Side-chain replacements in an antibody Fv modelled against YciF

The target is protein YciF from Verrucomicrobiota, possibly a single domain of it.

Target sequence (residues unprefixed): MKLDTLQKLYTEELRDLYNAENQLLKALPKMAKAASSEELKNAFEKHLEQTKGHVERLEQVFEELGETRRVRHAVL

Starting Fv (heavy chain H: and light chain L:, each numbered sequentially): VH: EVQLQQSGADLVKPGASVKLSCTASGFTSTNNYIHWVKQRPEQGLEWIGRIRLDSGITKYDPKFQGKATITTDTSSNTAYLQLSSLTSEDTAVYYCASRPESMIGSLSYWGQGTSVTVSS VL: DIQMTQSPASLSASVGETVTITCRASGNEELLVAWYQQKQGKSPQLLVYSASSLADGVPSRFSGSGSGTQYSLKINSLQPEDFGSYYCQHHYMGRMTFGGGTKLEIK

Predicted starting complex, target first:
């Protein structure tokens, strides 16, 4: 398998994960507001903070993938 | 509280370059970005690009590649926007903006704007 | 590249009315959407982030909604201080795009 093909497949999987995390960023505040108990509300709020971290890390991975390609291109 | 202080207004001639600054204070987190936004007189907002202050990694709207260069001085929490080969289309107010608390895709803090006028 | 179509471009309404501004994105990406208010001669101010979360200090008469490709900002019981321009803005993978804006005028 060519390196470019593997990187394209990997990037598509990361993009799918990013889309799912963005759906959660929009849904979790609504779930927390609608929660019937303080325990459930706290669980949704904790999940929201974890989701923010996931999105941040995913964007950093995309930045690193683009930076790696840029550096490789410049050296070659 | 986060504050963004921008450099003063500039009057420049066509073909010249200009470099605008934006100094941030009050950040309490890491991974801070400065975004640049253009607004022509009586026009809407246009995103130019962003820079991550700790790494200098940038991202641009394709329309501004070749026109705009965003840099940073991490020792002073300052971002710069350089505009080259100025034309009348570059006459605008330029804002810097940031979101220091989380990556939620929005801009909660804005500088006061810097007016750039390109006149022949 | 994702295009944002904001409508209407201008809107005239009376104090006390309810207005809705819409923003439509091209493509299938799951966007983060924000809404901003800008008064004449001032910097933009964030109203809504993540489609429906109100920014601190924003009156509850403002609300955002939407998912996928269509998003809305609703202003209930319009007040004189709500006069100005409104912009939607999407974020996807570090890139942002603003809608064309809506100028809200009081009748």
């Amino acid at each position: 398998m060519k390196l470019d093909t593997l990187q394209k497949l990997y990037t598509e999987e990361l993009r799918d994960l990013y889309n799912a995390e963005n759906q959660l960023l929009k849904a979790l505040p609504k779930m927390a507001k609608a929660a019937s108990s303080e325990e459930l509300k706290n669980a949704f709020e904790k999940h929201l903070e974890q989701t923010k971290g996931h999105v941040e890390r995913l964007e950093q991975v995309f930045e690193e993938l683009g930076e790696t390609r840029r550096v490789r291109h410049a050296v070659l | 509280e986060v504050q963004l202080q921008q450099s003063g207004a500039d009057l420049v001639k066509p073909g010249a370059s200009v470099k605008l600054s934006c100094t941030a204070s009050g950040f309490t987190s890491t991974n801070n970005y400065i975004h640049w936004v253009k607004q022509r007189p009586e026009q809407g907002l246009e995103w130019i690009g962003r820079i991550r202050l700790d790494s200098g990694i940038t991202k641009y709207d394709p329309k501004f590649q070749g026109k705009a260069t965003i840099t940073t001085d991490t020792s002073s929490n300052t971002a710069y926007l350089q505009l080259s080969s100025l034309t009348s289309e570059d006459t605008a107010v330029y804002y810097c903006a940031s979101r220091p608390e989380s990556m939620i895709g929005s801009l909660s803090y804005w500088g006061q704007g810097t007016s750039v006028t390109v006149s022949s | 590249d994702i295009q944002m179509t904001q409508s209407p471009a201008s809107l005239s309404a009376s104090v006390g009315e309810t207005v809705t501004i819409t923003c439509r994105a091209s493509g299938n990406e799951e966007l983060l959407v924000a809404w901003y208010q800008q008064k004449q001669g001032k910097s933009p101010q964030l109203l809504v982030y993540s489609a429906s979360s109100l920014a601190d200090g924003v009156p509850s008469r403002f609300s955002g909604s939407g998912s996928g490709t269509q998003y809305s900002l609703k202003i209930n019981s319009l007040q004189p201080e709500d006069f100005g321009s409104y912009y939607c803005q999407h974020h996807y993978m570090g890139r942002m795009t603003f809608g064309g804006g809506t100028k809200l005028e009081i009748k």

All structures and outcomes below are model predictions, plausible but not verified by measurement.

1. L:E29->D + L:S50->L. In the starting design, L:E29 (CDR-L1) has no steady target contact, and L:S50 (CDR-L2) only grazes L25 and K26. The pair is predicted to be advantageous and becomes the running best. L:D29 hydrogen-bonds to N19 and L:L50 rests against L25, although H:R52 loses its salt bridge to E63. Covering a hydrophobic target side chain with leucine plausibly helps, but either replacement could be responsible.

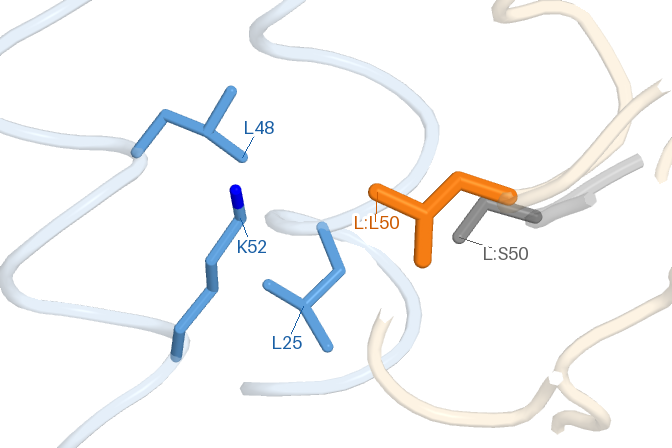
L:S50->L with target L25, L48 and K52; in close-ups, the old side chain is gray, the new one orange and target residues blue. Each close-up shows one of several predicted models, with close polar atoms joined by dashes; the text counts only contacts that most of the models share.

2. L:D29->Y + L:L32->N + L:L50->Y. L:D29 hydrogen-bonds to N19, L:L32 (CDR-L1) lies against N22 and L25, and L:L50 also meets L25. This candidate is predicted to be strongly damaging. L:Y50 still reaches L25, but L:Y29 merely brushes R15, and L:N32 hydrogen-bonds to N22 while leaving L25. The new polar contact probably does not repay the lost nonpolar packing and the bond to N19.

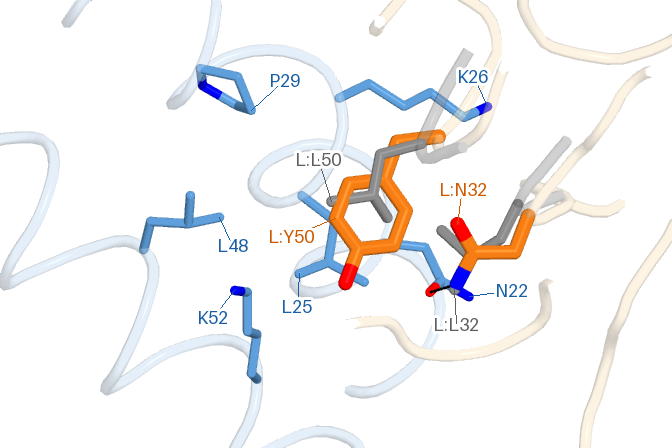
L:L50->Y and L:L32->N with target N22, L25, K26, P29, L48 and K52.

3. L:L31->A + L:L32->D + L:S52->T. The backbone of L:L31 hydrogen-bonds to K26, L:L32 covers N22 and L25, and L:S52 (CDR-L2) skims K26, K30 and K33. The model predicts severe damage. L:A31 keeps the backbone bond and L:T52 leans on K30, but L:D32 finds no stable partner, and L:A51 and L:Y71 both release K26. A carboxylate is likely a poor neighbour for hydrophobic L25.

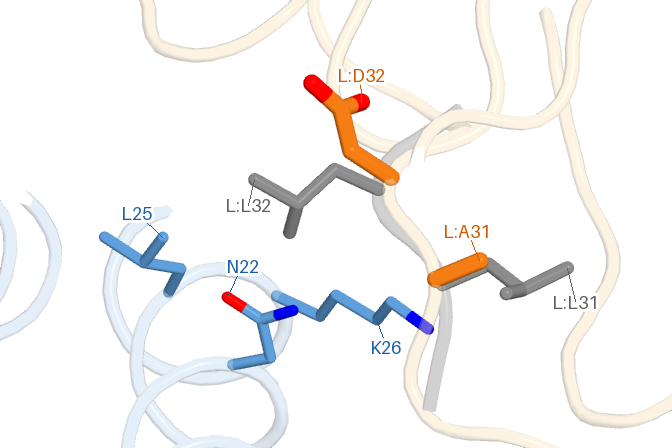
L:L32->D and L:L31->A with target N22, L25 and K26.

4. H:I57->Y + H:I104->Y + L:M93->H. H:I57 (CDR-H2) touches E63, and H:I104 (CDR-H3) touches V55 and E56. L:M93 (CDR-L3) sits against R15, Y18 and F62, with a backbone hydrogen bond to Y18. Together the replacements are predicted to be highly damaging. H:Y57 retains E63, H:Y104 adds L25 and a hydrogen bond to E59, and L:H93 gives up only R15. The interface looks richer, so the contacts do not explain the result.

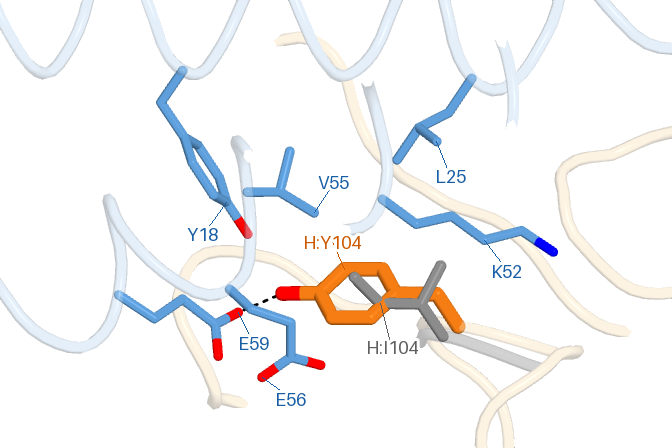
H:I104->Y with target Y18, L25, K52, V55, E56 and E59.

5. H:N31->R + H:Y33->R + L:M93->L. In CDR-H1, H:N31 now has no lasting contact and H:Y33 hydrogen-bonds to E63; L:M93 adjoins R15, Y18 and F62. Predicted to be advantageous, this candidate is the new running best. H:R33 forms salt bridges with E56 and E63, H:R50 and H:R52 close in on E63, and H:R52 regains its salt bridge there. H:R31 hardly reaches Q60, while L:L93 preserves the Y18 and F62 contacts. Positive charge facing this acidic helix is the likeliest benefit, though it is not tested alone.

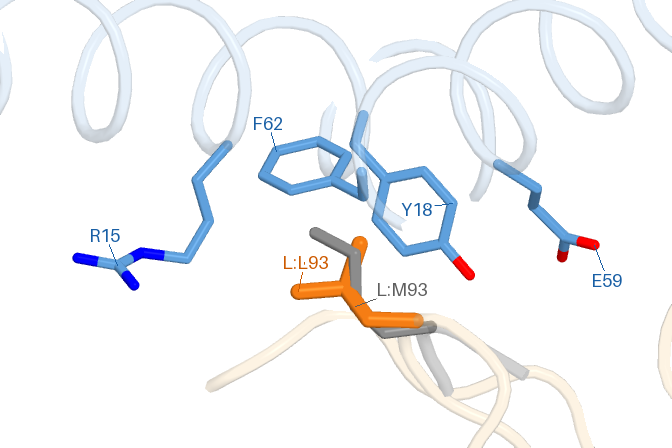
L:M93->L with target R15, Y18, E59 and F62.

6. H:R33->H + L:L31->W + L:L50->E. H:R33 pairs with E56 and E63, L:L31 binds K26 through its backbone, and L:L50 contacts L25. The predicted effect is very damaging. L:W31 maintains the backbone bond, but H:H33 offers only a hydrogen bond to E63, and L:E50 scarcely meets L25, K26 or K52. Packing around E63 and E67 also loosens. A mostly neutral histidine and a charged glutamate probably undo charge pairing and hydrophobic cover, respectively.

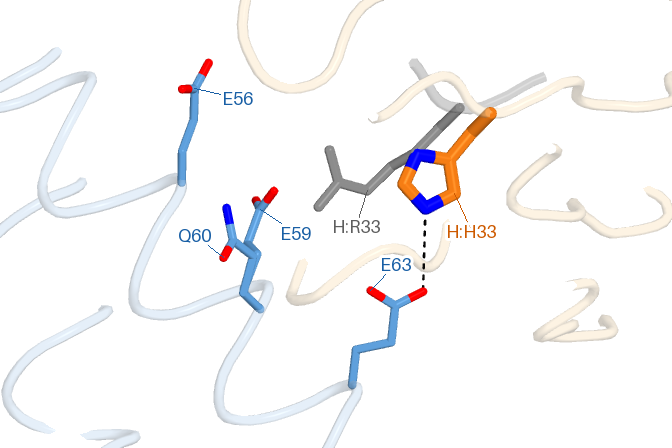
H:R33->H with target E56, E59, Q60 and E63.

7. L:D29->P + L:L31->F + L:Y92->A. By this stage L:D29 only grazes N19, and L:L31 has its backbone bond to K26. L:Y92 (CDR-L3) lies against Y18 and N19 and hydrogen-bonds to N19. The combination is predicted to be severely damaging. The model cannot place the Fv with confidence, so new contacts are unknown. Removing the tyrosine ring may take away an anchor, and proline may also distort CDR-L1.

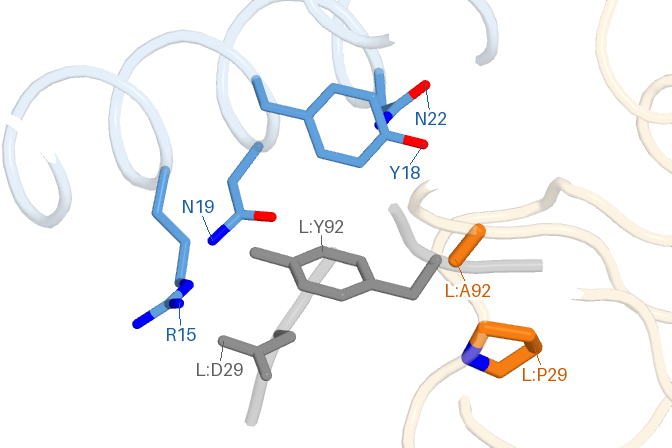
L:Y92->A and L:D29->P with target R15, Y18, N19 and N22.

8. L:D29->S + L:Y92->E. L:D29 is at the fringe of N19, whereas L:Y92 engages both Y18 and N19. Heavy damage is predicted, and again no reliable placement emerges. Because L:D29 contributes little direct contact here, exchanging the aromatic ring for a flexible, charged side chain is the more likely cause.

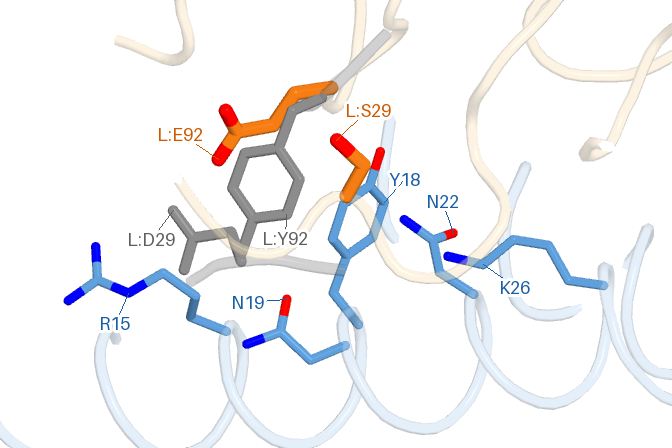
L:Y92->E and L:D29->S, laid onto the earlier design's pose, with target R15, Y18, N19, N22 and K26.

9. H:R99->N + L:S52->D. H:R99 (CDR-H3) forms salt bridges with E56 and E59, while L:S52 brushes K26 and K30. This pair is predicted to be damaging. L:D52 gains a salt bridge to K30 and H:R52 one to E56, but H:N99 makes no steady contact and H:R33 loses its pairing with E63. The new ion pairs apparently fail to offset the disrupted arginine network.

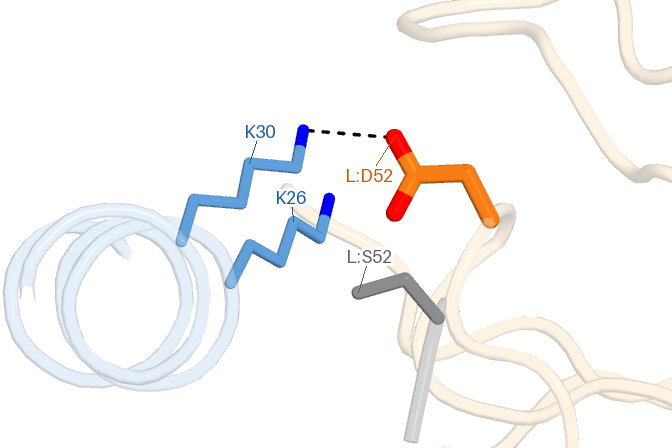
L:S52->D with target K26 and K30.

10. L:E30->N + L:S53->T. L:E30 (CDR-L1) rests on N19 and Q23, with a backbone hydrogen bond to N22 and a salt bridge to K26. L:S53 (CDR-L2) is marginally in touch with P29. The candidate is predicted to be advantageous and is carried forward as the running best. L:N30 keeps N19 and N22 and hydrogen-bonds to Q23, giving up the salt bridge; L:T53 remains peripheral. A compact amide may fit this amide-rich patch better, although the threonine could contribute.

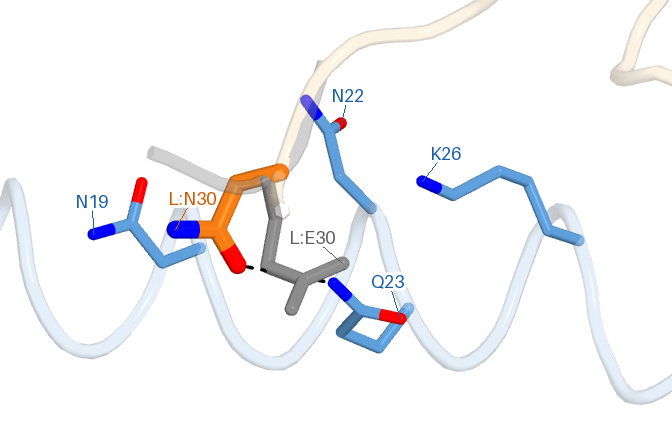
L:E30->N with target N19, N22, Q23 and K26.

11. L:L32->V + L:Y92->H. L:L32 now spans N22, L25 and K26, and L:Y92 holds Y18 and N19. These replacements are predicted to be strongly damaging. L:V32 reaches only N22, while L:H92 retains Y18 and the hydrogen bond to N19 but no longer nestles against N19. Backbone bonds from L:D29 to Q23 and L:G66 to K30 disappear. The smaller side chains probably leave the interface underfilled.

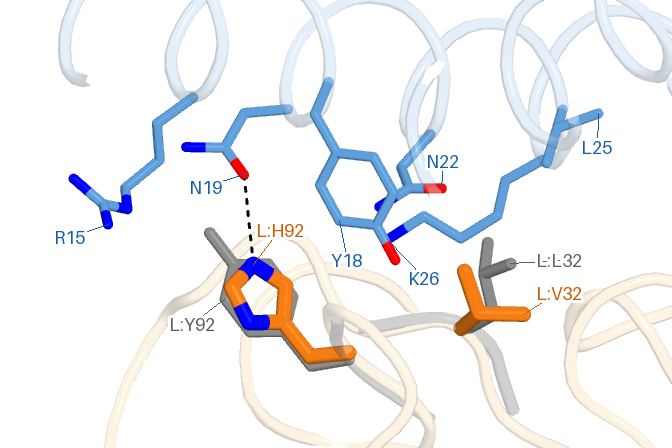
L:Y92->H and L:L32->V with target R15, Y18, N19, N22, L25 and K26.

12. L:N30->G + L:L32->F. L:N30 contacts N19, N22 and Q23, and L:L32 contacts N22, L25 and K26. The prediction is that the pair is highly damaging. L:G30 keeps just the backbone bond to N22, and L:F32 trades K26 for V55. Backbone bonds from L:D29 to Q23 and H:S102 to K52 are lost. Glycine may loosen the loop, and the larger ring may shift its seating.

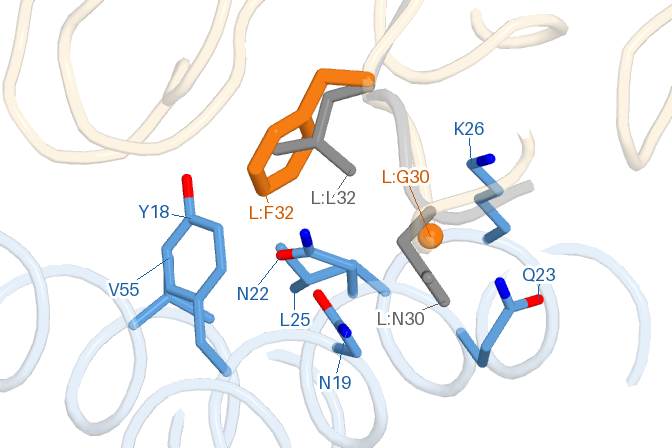
L:L32->F and L:N30->G with target Y18, N19, N22, Q23, L25, K26 and V55.

13. L:N30->E + L:L50->S. Both positions return to their starting residues, replacing the asparagine beside N19, N22 and Q23 and the leucine on L25. The reversal is predicted to be very damaging. L:E30 recovers the K26 salt bridge and hydrogen-bonds to Q23, but L:S50 hardly reaches L25, and L:D29, L:L32 and L:G66 each lose contact with part of the target. Uncovering L25 and unsettling these neighbours seem to outweigh the restored charge pair.

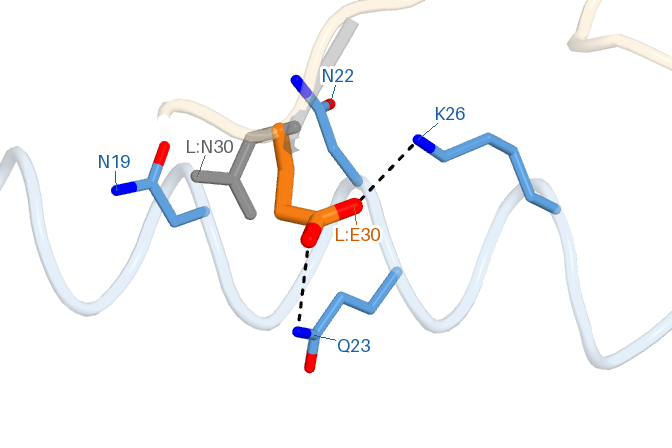
L:N30->E with target N19, N22, Q23 and K26.

14. L:L31->V + L:L93->P. The backbones of L:L31 and L:L93 hydrogen-bond to K26 and Y18, respectively, and L:L93 also abuts Y18 and F62. Severe damage is predicted. L:V31 keeps its bond, whereas L:P93 retains the packing but loses the bond to Y18, plausibly because proline has no backbone NH and restricts the loop. L:D29 and L:N30 also lose their hydrogen bonds to Q23.

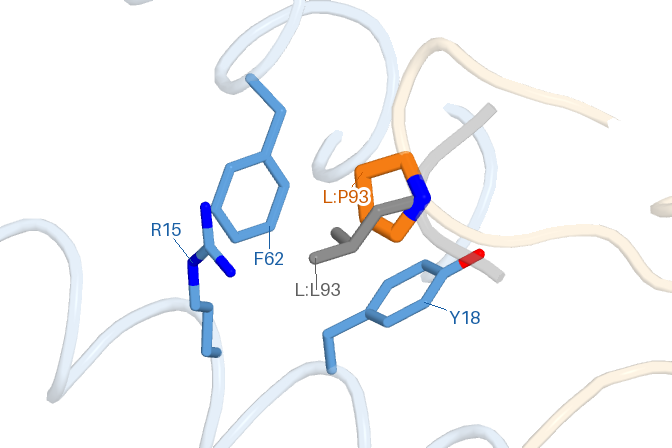
L:L93->P with target R15, Y18 and F62.

15. H:R99->N + L:Y92->I. H:R99 pairs with E56 and E59, and L:Y92 engages Y18 and N19. This candidate is predicted to be strongly damaging. H:N99 again lacks a steady partner, L:I92 touches only Y18, and H:R52 loses a salt bridge to E64. Isoleucine supplies nonpolar bulk but no hydrogen-bonding side chain, so both the N19 site and the acidic helix are probably held less well.

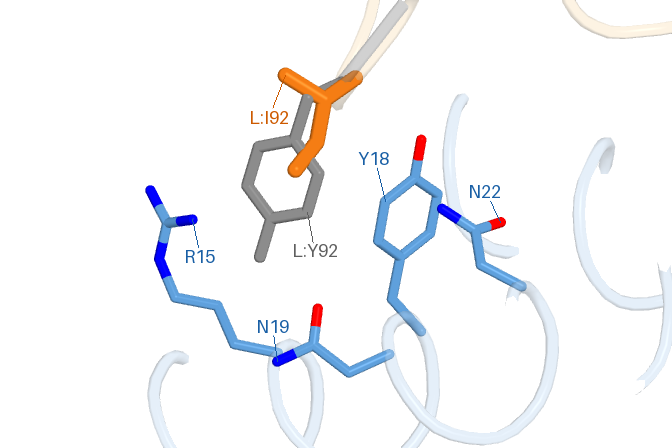
L:Y92->I with target R15, Y18, N19 and N22.

16. H:R33->K + L:S52->K. H:R33 bridges E56 and E63, while L:S52 lies at the edge of K26, P29, K30 and K33. The pair is predicted to be highly damaging. H:K33 forms salt bridges with E56, E59 and E63, yet H:R50 and H:R52 no longer press against E63, and H:R52 releases E64. L:K52 sits close to the like-charged K30. That repulsion, a rearranged arginine cluster, or both could account for the loss.

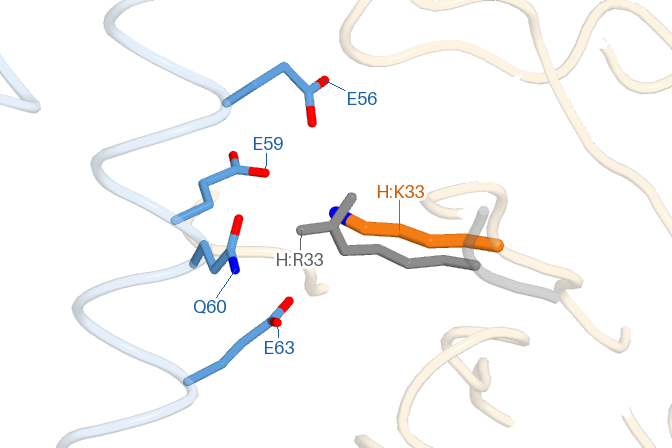
H:R33->K with target E56, E59, Q60 and E63.

The overall best is candidate 10, which carries L:E29->D + L:S50->L + H:N31->R + H:Y33->R + L:M93->L + L:E30->N + L:S53->T. It is predicted to be far better than the starting design, and its interface is modelled with confidence.

Final Fv: VH: EVQLQQSGADLVKPGASVKLSCTASGFTSTRNRIHWVKQRPEQGLEWIGRIRLDSGITKYDPKFQGKATITTDTSSNTAYLQLSSLTSEDTAVYYCASRPESMIGSLSYWGQGTSVTVSS VL: DIQMTQSPASLSASVGETVTITCRASGNDNLLVAWYQQKQGKSPQLLVYLASTLADGVPSRFSGSGSGTQYSLKINSLQPEDFGSYYCQHHYLGRMTFGGGTKLEIK

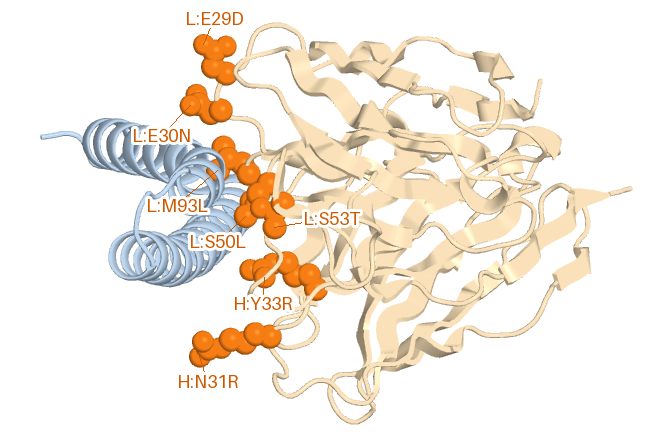
The whole final complex, with the target pale blue, the binder pale orange and side chains that differ from the start as orange spheres.

Because replacements always come in groups, the preferences at single positions are inferences. On the heavy chain, the predictions favor arginines at H:33, H:50, H:52 and H:99, facing the helical run of E56, E59, E63 and E64. Isoleucines flank them, H:I57 on E63 and E67 and H:I104 on K52 and V55.

On the light chain, the predictions favor leucines at L:32 and L:50 to cover L25, tyrosine at L:92 for Y18 and N19, and leucine at L:93 for Y18 and F62, with its backbone free to hydrogen-bond. A neutral amide at L:30 suits N19, N22 and Q23. K26 is held by the backbones of L:D29 and L:L31 and by the framework residue L:Y71.

The predictions argue against polar or shortened side chains beside L25, a larger ring at L:32, loss of L:Y92, removal of H:R33 or H:R99, proline at L:93 and positive charge near K30. Extra contacts or salt bridges do not reliably improve a design; the favored candidates keep both the hydrophobic cover and the arginine network intact.